A glutamate stands out among the mostly hydrophobic and aromatic side chains of the site studied here on FabZ, the 3-hydroxyacyl-[acyl-carrier-protein] dehydratase of fatty acid synthesis. The binder was a nanobody, numbered sequentially along its chain. All structures and all shifts in binding came from calculation, not from experiment.

Target sequence: MINIPDFLSHSFPFLLVEKVISYKKNKYLYASKKIVNNDFFLNIHYPERPIFPGSIILEIIAQSSGLLEFVSNGKLKKNEIYYLYKVNTLNFRSPIIVNNILVIKVFVNRSRNNITKFKGYITVEQKIVCNFYISCVRKFIN

Starting nanobody: EVQLVESGGGVVQPGGSLRLSCVASRIGFVSGLRAWYRQTPGNQRDWLATIFTMGSTRYADSVKGRFTVSRDNAKNTVYLQMNSLRPEDTALYYCRDLNTGYWGQGTLVTVSS

Modelled complex:
């Protein structure tokens, strides 16, 4: 398991993604997140357990994809934004619950102009629980 | 550090409408959950609505059908459209980024004759 260099960890606030396991610029990034009972999202929005909401999983996916973009093409500049533009596929094969350790595996599928398409999957105990295909935009504002 | 700025509050008569805006700055990564809350003096902040990354929504029963939340990710902005306003809707309205837990400063809505 390889920690992100300091300059990458200071690029943006990532409250959801905890570790970068490995990466290769313009190819892939593997990240991890443990689902905990006192997670802010579960306590504020979804007081009932045990199923972690899919919309929050999408946020974790978007952050992991953003990390791959930033290690590949540099930190966001002062007046740049990076956002999830489109969810082409998001399939959950199994529920995600508290104490699961997610491994998010993101791959660059296509990058053209200011749009990057990422594909990948999430495993829990080495079994795929989710697969995804998303499009993200990197652009200047002002 | 995340900075959230609400705007659009004001004074309106019962039955009227207002649209609040919440702009996030210093977050370059625009993907996340935003929520609206409101607070009257001496009370806890009440959850009103949540909007997810791609636009799906949840509402508290007290505002369902009258309030609509929307977002424009390209502008890093979330909106709260408030219709059929009642004196009981008078409150300080807050935007919250649920990923980071940060709150905005609030914008005051007063509904009175």
């Amino acid at each position: 398991m390889i920690n992100i260099p300091d300059f990458l960890s200071h690029s943006f606030p990532f409250l959801l993604v905890e570790k970068v396991i490995s990466y290769k610029k313009n190819k892939y990034l593997y990240a991890s997140k443990k689902i905990v009972n006192n997670d802010f999202f579960l306590n504020i929005h979804y007081p009932e357990r045990p199923i972690f909401p899919g919309s929050i999983i999408l946020e974790i996916i978007a952050q992991s994809s953003g990390l791959l973009e930033f290690v590949s093409n540099g930190k966001l500049k002062k007046n740049e934004i990076y956002y999830l533009y489109k969810v082409n596929t998001l399939n959950f094969r199994s529920p995600i619950i508290v104490n699961n350790i997610l491994v998010i595996k993101v791959f660059v599928n296509r990058s053209r102009n200011n749009i990057t398409k990422f594909k990948g999957y999430i495993t829990v105990e080495q079994k795929i629980v989710c697969n995804f295909y998303i499009s993200c935009v990197r652009k200047f504002i002002n | 550090e995340v900075q959230l700025v609400e705007s659009g509050g004001g004074v309106v008569q019962p039955g009227g409408s207002l649209r609040l805006s919440c702009v996030a700055s210093r977050i370059g990564f625009v993907s996340g959950l935003r929520a609206w809350y409101r607070q009257t003096p001496g009370n806890q902040r009440d959850w009103l609505a949540t909007i997810f990354t791609m636009g799906s929504t949840r509402y508290a029963d007290s505002v369902k059908g009258r309030f609509t939340v929307s977002r424009d990710n390209a502008k890093n902005t979330v909106y709260l459209q408030m219709n059929s306003l009642r004196p009981e809707d008078t409150a300080l309205y807050y935007c919250r980024d649920l990923n980071t837990g940060y709150w905005g400063q609030g914008t005051l809505v007063t509904v009175s004759s």

At the outset, the binder's Ser31, Gly32 and Thr53 hydrogen-bonded to that glutamate, Glu59. The CDR1 backbone paired with the target's strand at Tyr82, while CDR3 rested on target Leu15 and Phe40.

The first candidate, p.Arg58Glu in CDR2, left predicted binding about the same. The arginine had only grazed target His45 and Tyr46, and the glutamate found no stable partner, so there was probably little to lose in this pose. The starting design remained the current lead.

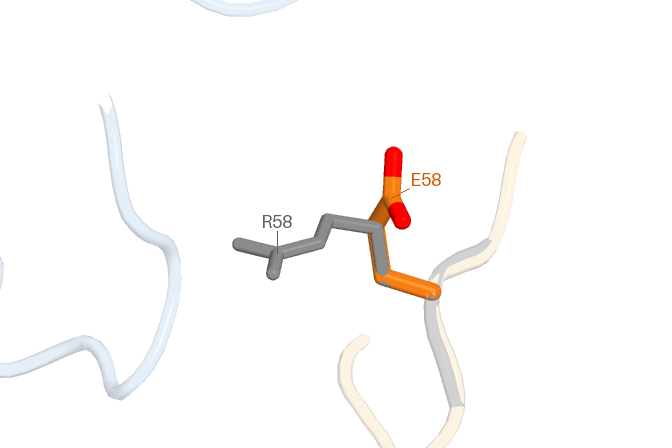
Close-up of p.Arg58Glu, with the old side chain gray and the new one orange; target residues, blue in other close-ups, are too distant to be drawn. Each close-up shows one of several predicted models, with close polar atoms joined by dashes; some don't hold up in repeat predictions, and the text doesn't count them.

Combining p.Leu33Pro in CDR1 with p.Asn99Thr in CDR3 was predicted to boost binding greatly. Leu33 had lain against target Ile56, whereas proline met Phe41 and Glu59. Thr99, like the asparagine, made only light contacts around target Leu15 and Gln63. The backbone hydrogen bond to target Tyr82 from Gly28 was lost and one from Ser31 appeared. Proline may have reshaped CDR1, but neither substitution was tested alone. Both were carried into the current lead.

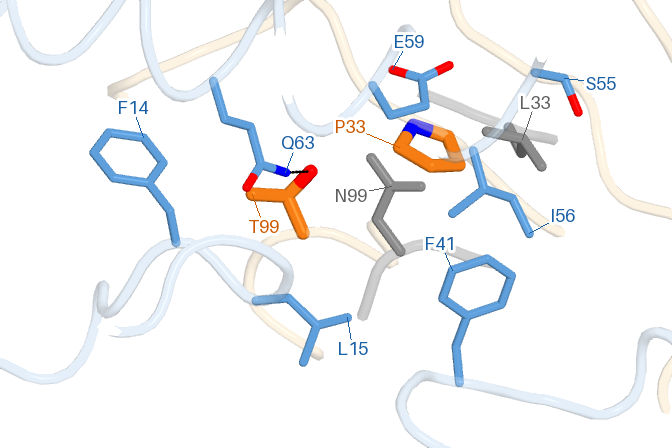
The substitutions p.Leu33Pro and p.Asn99Thr, with target Phe41, Ile56, Glu59, Leu15 and Gln63.

With p.Ser56Val and p.Arg58Met in CDR2, predicted affinity was far lower. Position 56 brushed target Ser55 either way. In the current lead, Arg58 now hydrogen-bonded to the backbone of target His45 and leaned on Tyr46; methionine kept only the latter contact. The missing bond may have mattered, although the valine could share the blame.

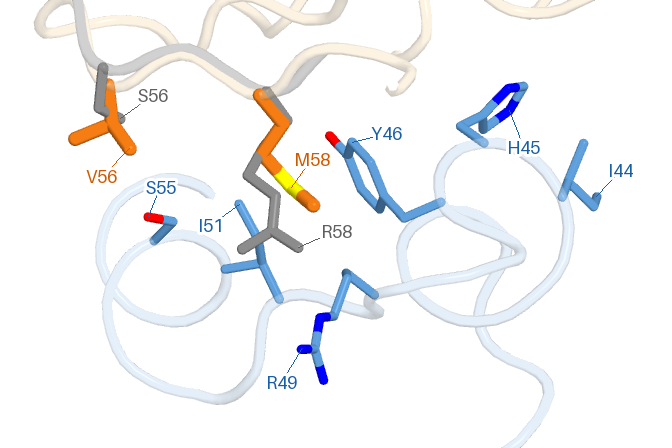
The substitutions p.Ser56Val and p.Arg58Met, with target His45, Tyr46 and Ser55.

The calculation disfavored p.Phe29Val in CDR1. The phenylalanine had only skimmed target Leu76 and Tyr82, and the valine made backbone hydrogen bonds to Glu80 and Tyr82. These contacts did not explain the loss.

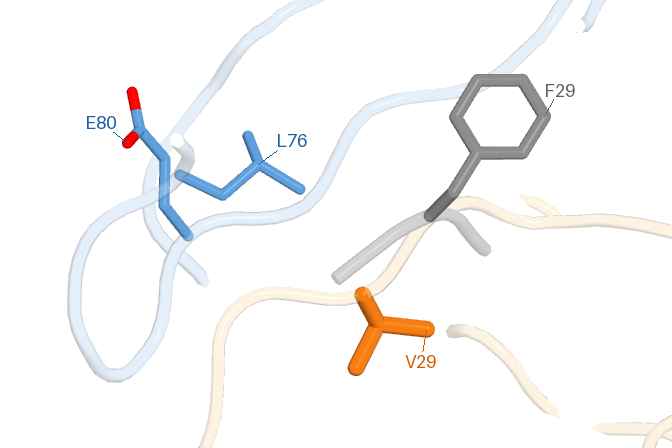
The substitution p.Phe29Val, with target Leu76 and Glu80.

Predicted binding was much weaker for p.Arg26Glu with p.Gly32His, both in CDR1. Arg26 had been at the fringe of target Lys78, and Gly32 at the fringe of Glu59. The candidate could not be placed reliably, leaving the cause uncertain, though the loop may have lacked room for histidine.

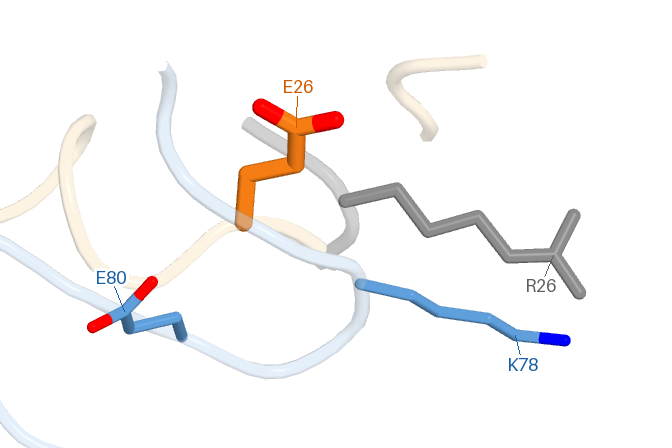
The substitution p.Arg26Glu laid onto the earlier pose, with target Lys78 and Glu80.

In CDR1, p.Val30Ala was predicted to diminish binding sharply. Valine had made slight contact with target Tyr82. Alanine sat against Ile81 and bonded to the Tyr82 backbone, as did the binder's Gly28, while Ser31 lost its bond there. The loop appeared to have slipped back toward its starting arrangement.

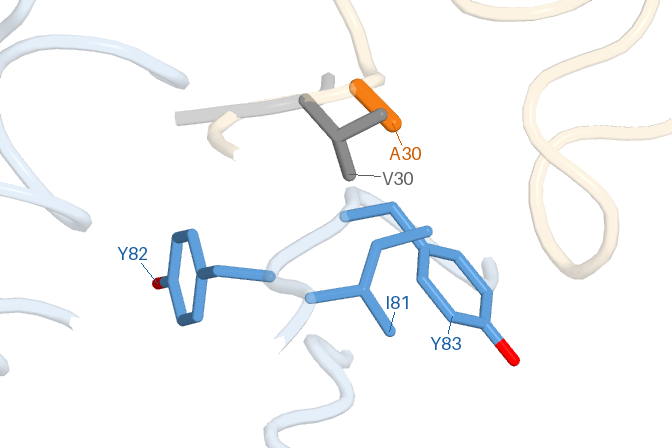
The substitution p.Val30Ala, with target Ile81, Tyr82 and Tyr83.

For p.Thr99Trp in CDR3, predicted affinity was lower. Threonine had lightly touched target Pro13, Phe14, Leu15 and Gln63, whereas tryptophan pressed on Gln63 alone. The indole may have been too bulky to settle beside that target loop.

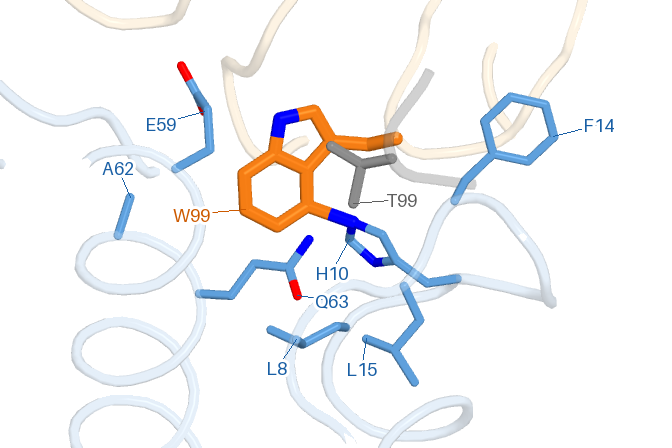
The substitution p.Thr99Trp, with target Phe14, Leu15 and Gln63.

The pair p.Phe29Leu and p.Arg58Tyr was disfavored by the calculation. Leucine, like valine before it, replaced faint contacts with backbone bonds to target Glu80 and Tyr82. Tyrosine gave up the arginine's bond to target His45 and only grazed His45, Tyr46 and Ser55. Either substitution could have been responsible.

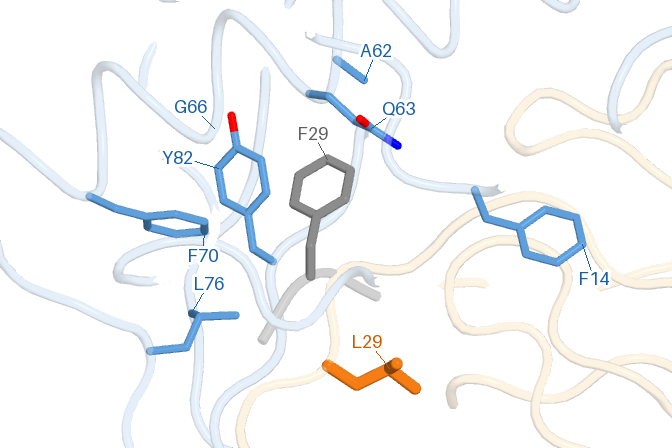
The substitution p.Phe29Leu, with target Phe14, Phe70, Leu76 and Tyr82.

Together, p.Val30Asp and p.Thr99Val gave far weaker predicted binding. The light contacts of Val30 with target Tyr82, and of Thr99 around Phe14, gave way to a model with no dependable pose. A carboxylate beside the aromatic strand was a plausible cause, but it was not isolated.

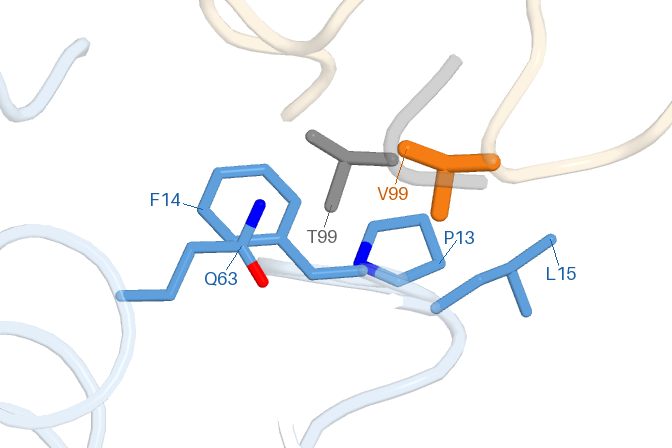
The substitution p.Thr99Val, with target Pro13, Phe14, Leu15 and Gln63.

The calculation favored p.Ser31Val in CDR1. Serine had bonded to the backbone of target Tyr82 and rested on Tyr83. Valine kept both interactions and added side-chain packing against Ile81 and Tyr82, while the binder's Thr100 gained a backbone bond to target Ser11. A β-branched, nonpolar residue suits strand pairing and probably covered this surface better. This candidate became the current lead.

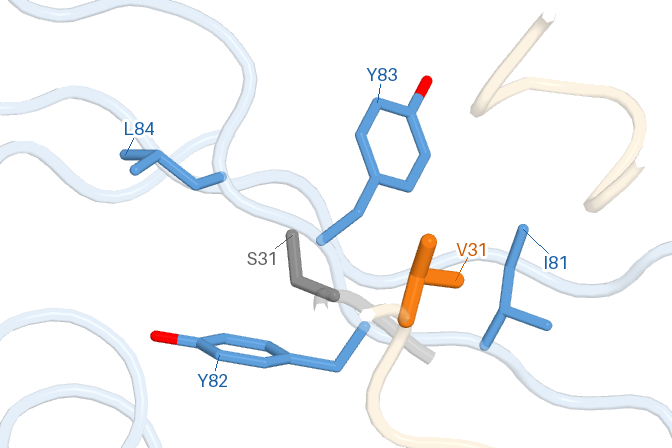
The substitution p.Ser31Val, with target Ile81, Tyr82 and Tyr83.

Predicted affinity was lower with p.Phe52Met and p.Thr53Ile in CDR2. Phe52 had spanned target Phe41, His45, Tyr46, Ser55, Ile56 and Glu59; methionine no longer reached His45, Tyr46 or Ser55. Isoleucine gained packing on target Leu58 and Leu84 and kept the backbone bond to Glu59, but had no hydroxyl for the side-chain bond. The lost ring, the lost hydroxyl or both may have accounted for the decline.

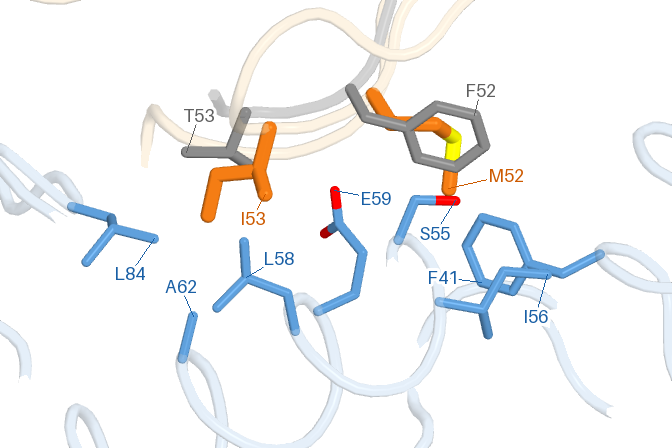
The substitutions p.Phe52Met and p.Thr53Ile, with target Phe41, Ile56, Leu58, Glu59 and Leu84.

On its own, p.Arg58Tyr was predicted to diminish binding. Arginine had lain along target His45 and Tyr46, but tyrosine turned to Ile44, and the binder's Trp47 and Thr50 lost their hold on His45. The rigid ring seemed to disturb a cluster that the flexible arginine had accommodated.

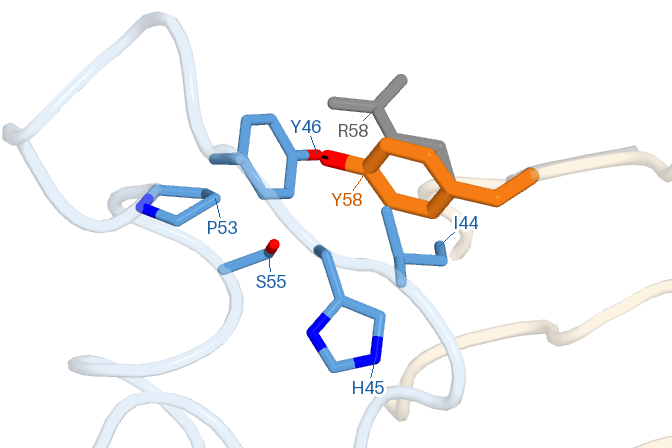
The substitution p.Arg58Tyr, with target Ile44, His45 and Tyr46.

Predicted binding was far stronger with p.Val30Met in CDR1. In the current lead, valine had contacted target His10 and Phe70. Methionine instead reached between the helix at Ala62 and Gly66 and the strand at Tyr82 and Tyr83. The binder's Phe29 gave up its backbone bonds to the strand and gained packing on target Phe12 and Leu15. A long, flexible, nonpolar chain probably filled the room left by the small helix residues, outweighing a new proximity of like charges between binder Arg26 and target Lys78. The methionine joined the current lead.

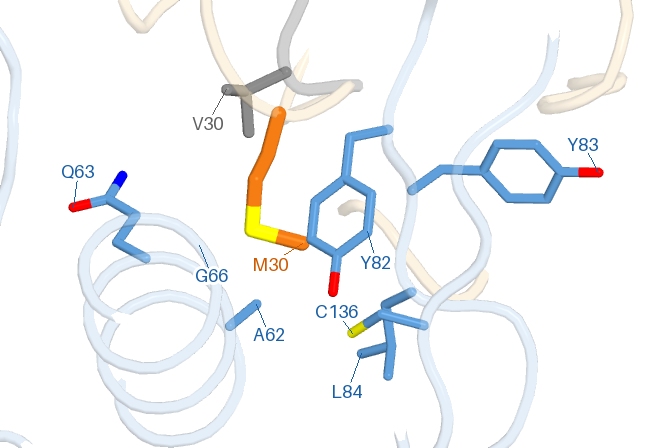
The substitution p.Val30Met, with target Ala62, Gly66, Tyr82 and Tyr83.

The candidate carrying p.Gly28His and p.Phe29Ser was disfavored by the calculation. Position 28 stayed peripheral, near target Leu76. Phe29 had by then been nestled among target Leu8, Phe12, Leu15, Gln63, Leu67 and Phe70, whereas serine merely brushed Pro13, Phe70 and Leu76. Emptying that pocket was the likelier cause, though the histidine was not tested separately.

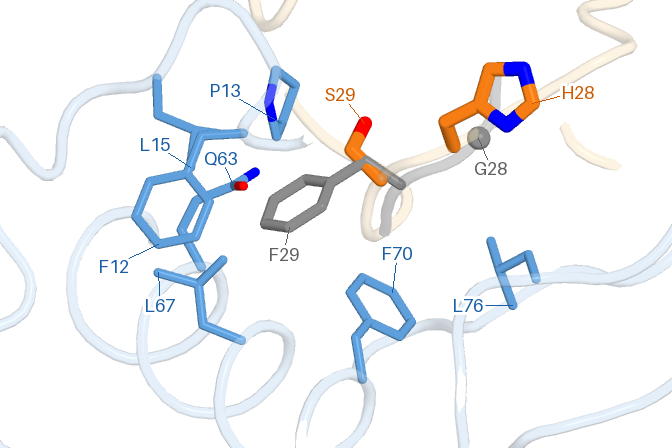
The substitutions p.Gly28His and p.Phe29Ser, with target Phe12, Leu15, Leu67, Phe70 and Leu76.

With p.Met30Asp, predicted affinity was much lower. Methionine had occupied the space between target Ala62, Gly66, Tyr82 and Tyr83, and the aspartate candidate yielded no trustworthy pose. Burying a short, charged side chain there would presumably be costly, consistent with the earlier Asp30 candidate.

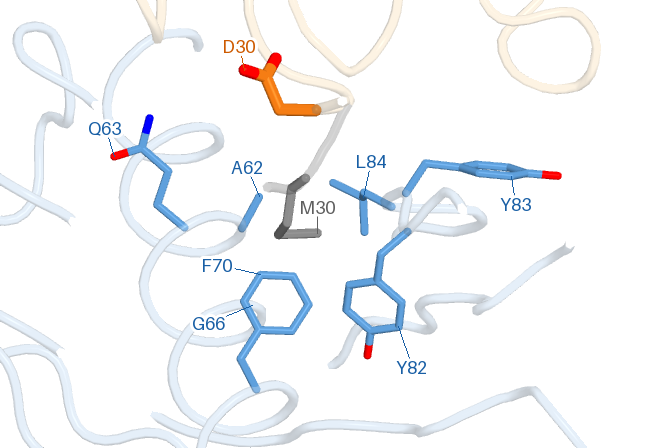
The substitution p.Met30Asp laid onto the earlier pose, with target Ala62, Gly66, Tyr82 and Tyr83.

The best design overall carried p.Val30Met, p.Ser31Val, p.Leu33Pro and p.Asn99Thr. Its interface was modelled with confidence, and its predicted binding was far stronger than that of the starting nanobody.

Final nanobody: EVQLVESGGGVVQPGGSLRLSCVASRIGFMVGPRAWYRQTPGNQRDWLATIFTMGSTRYADSVKGRFTVSRDNAKNTVYLQMNSLRPEDTALYYCRDLTTGYWGQGTLVTVSS

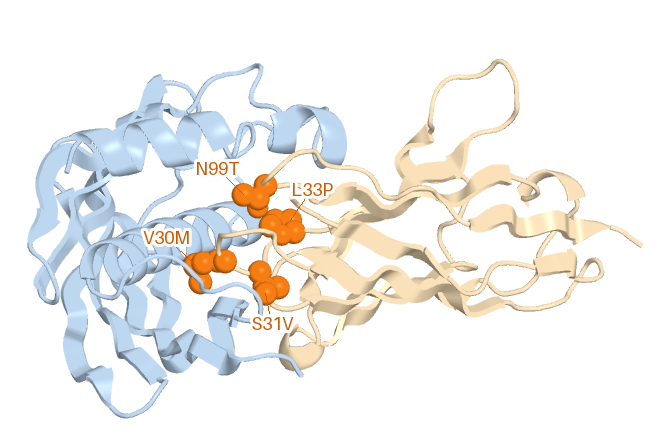
The final complex, with the target pale blue, the binder pale orange and the side chains that differ from the start as orange spheres.

Against this target, the predictions favored a CDR1 with three adjacent hydrophobic residues: an aromatic ring at 29 for the pocket around target Phe12, Leu15 and Phe70, a long nonpolar chain at 30 beside Ala62 and Gly66, and valine at 31 pairing with the Tyr82 backbone. Pro33, against target Phe41 and Glu59, and Thr99, beside Phe12 and Phe14, were favored as a pair. In CDR2, the calculations supported keeping Phe52 for broad packing together with Thr53 for hydrogen bonds to target Glu59, and Arg58 along target His45 and Tyr46. They argued against alanine or aspartate at binder position 30, smaller residues at 29, tyrosine at 58 and tryptophan at 99.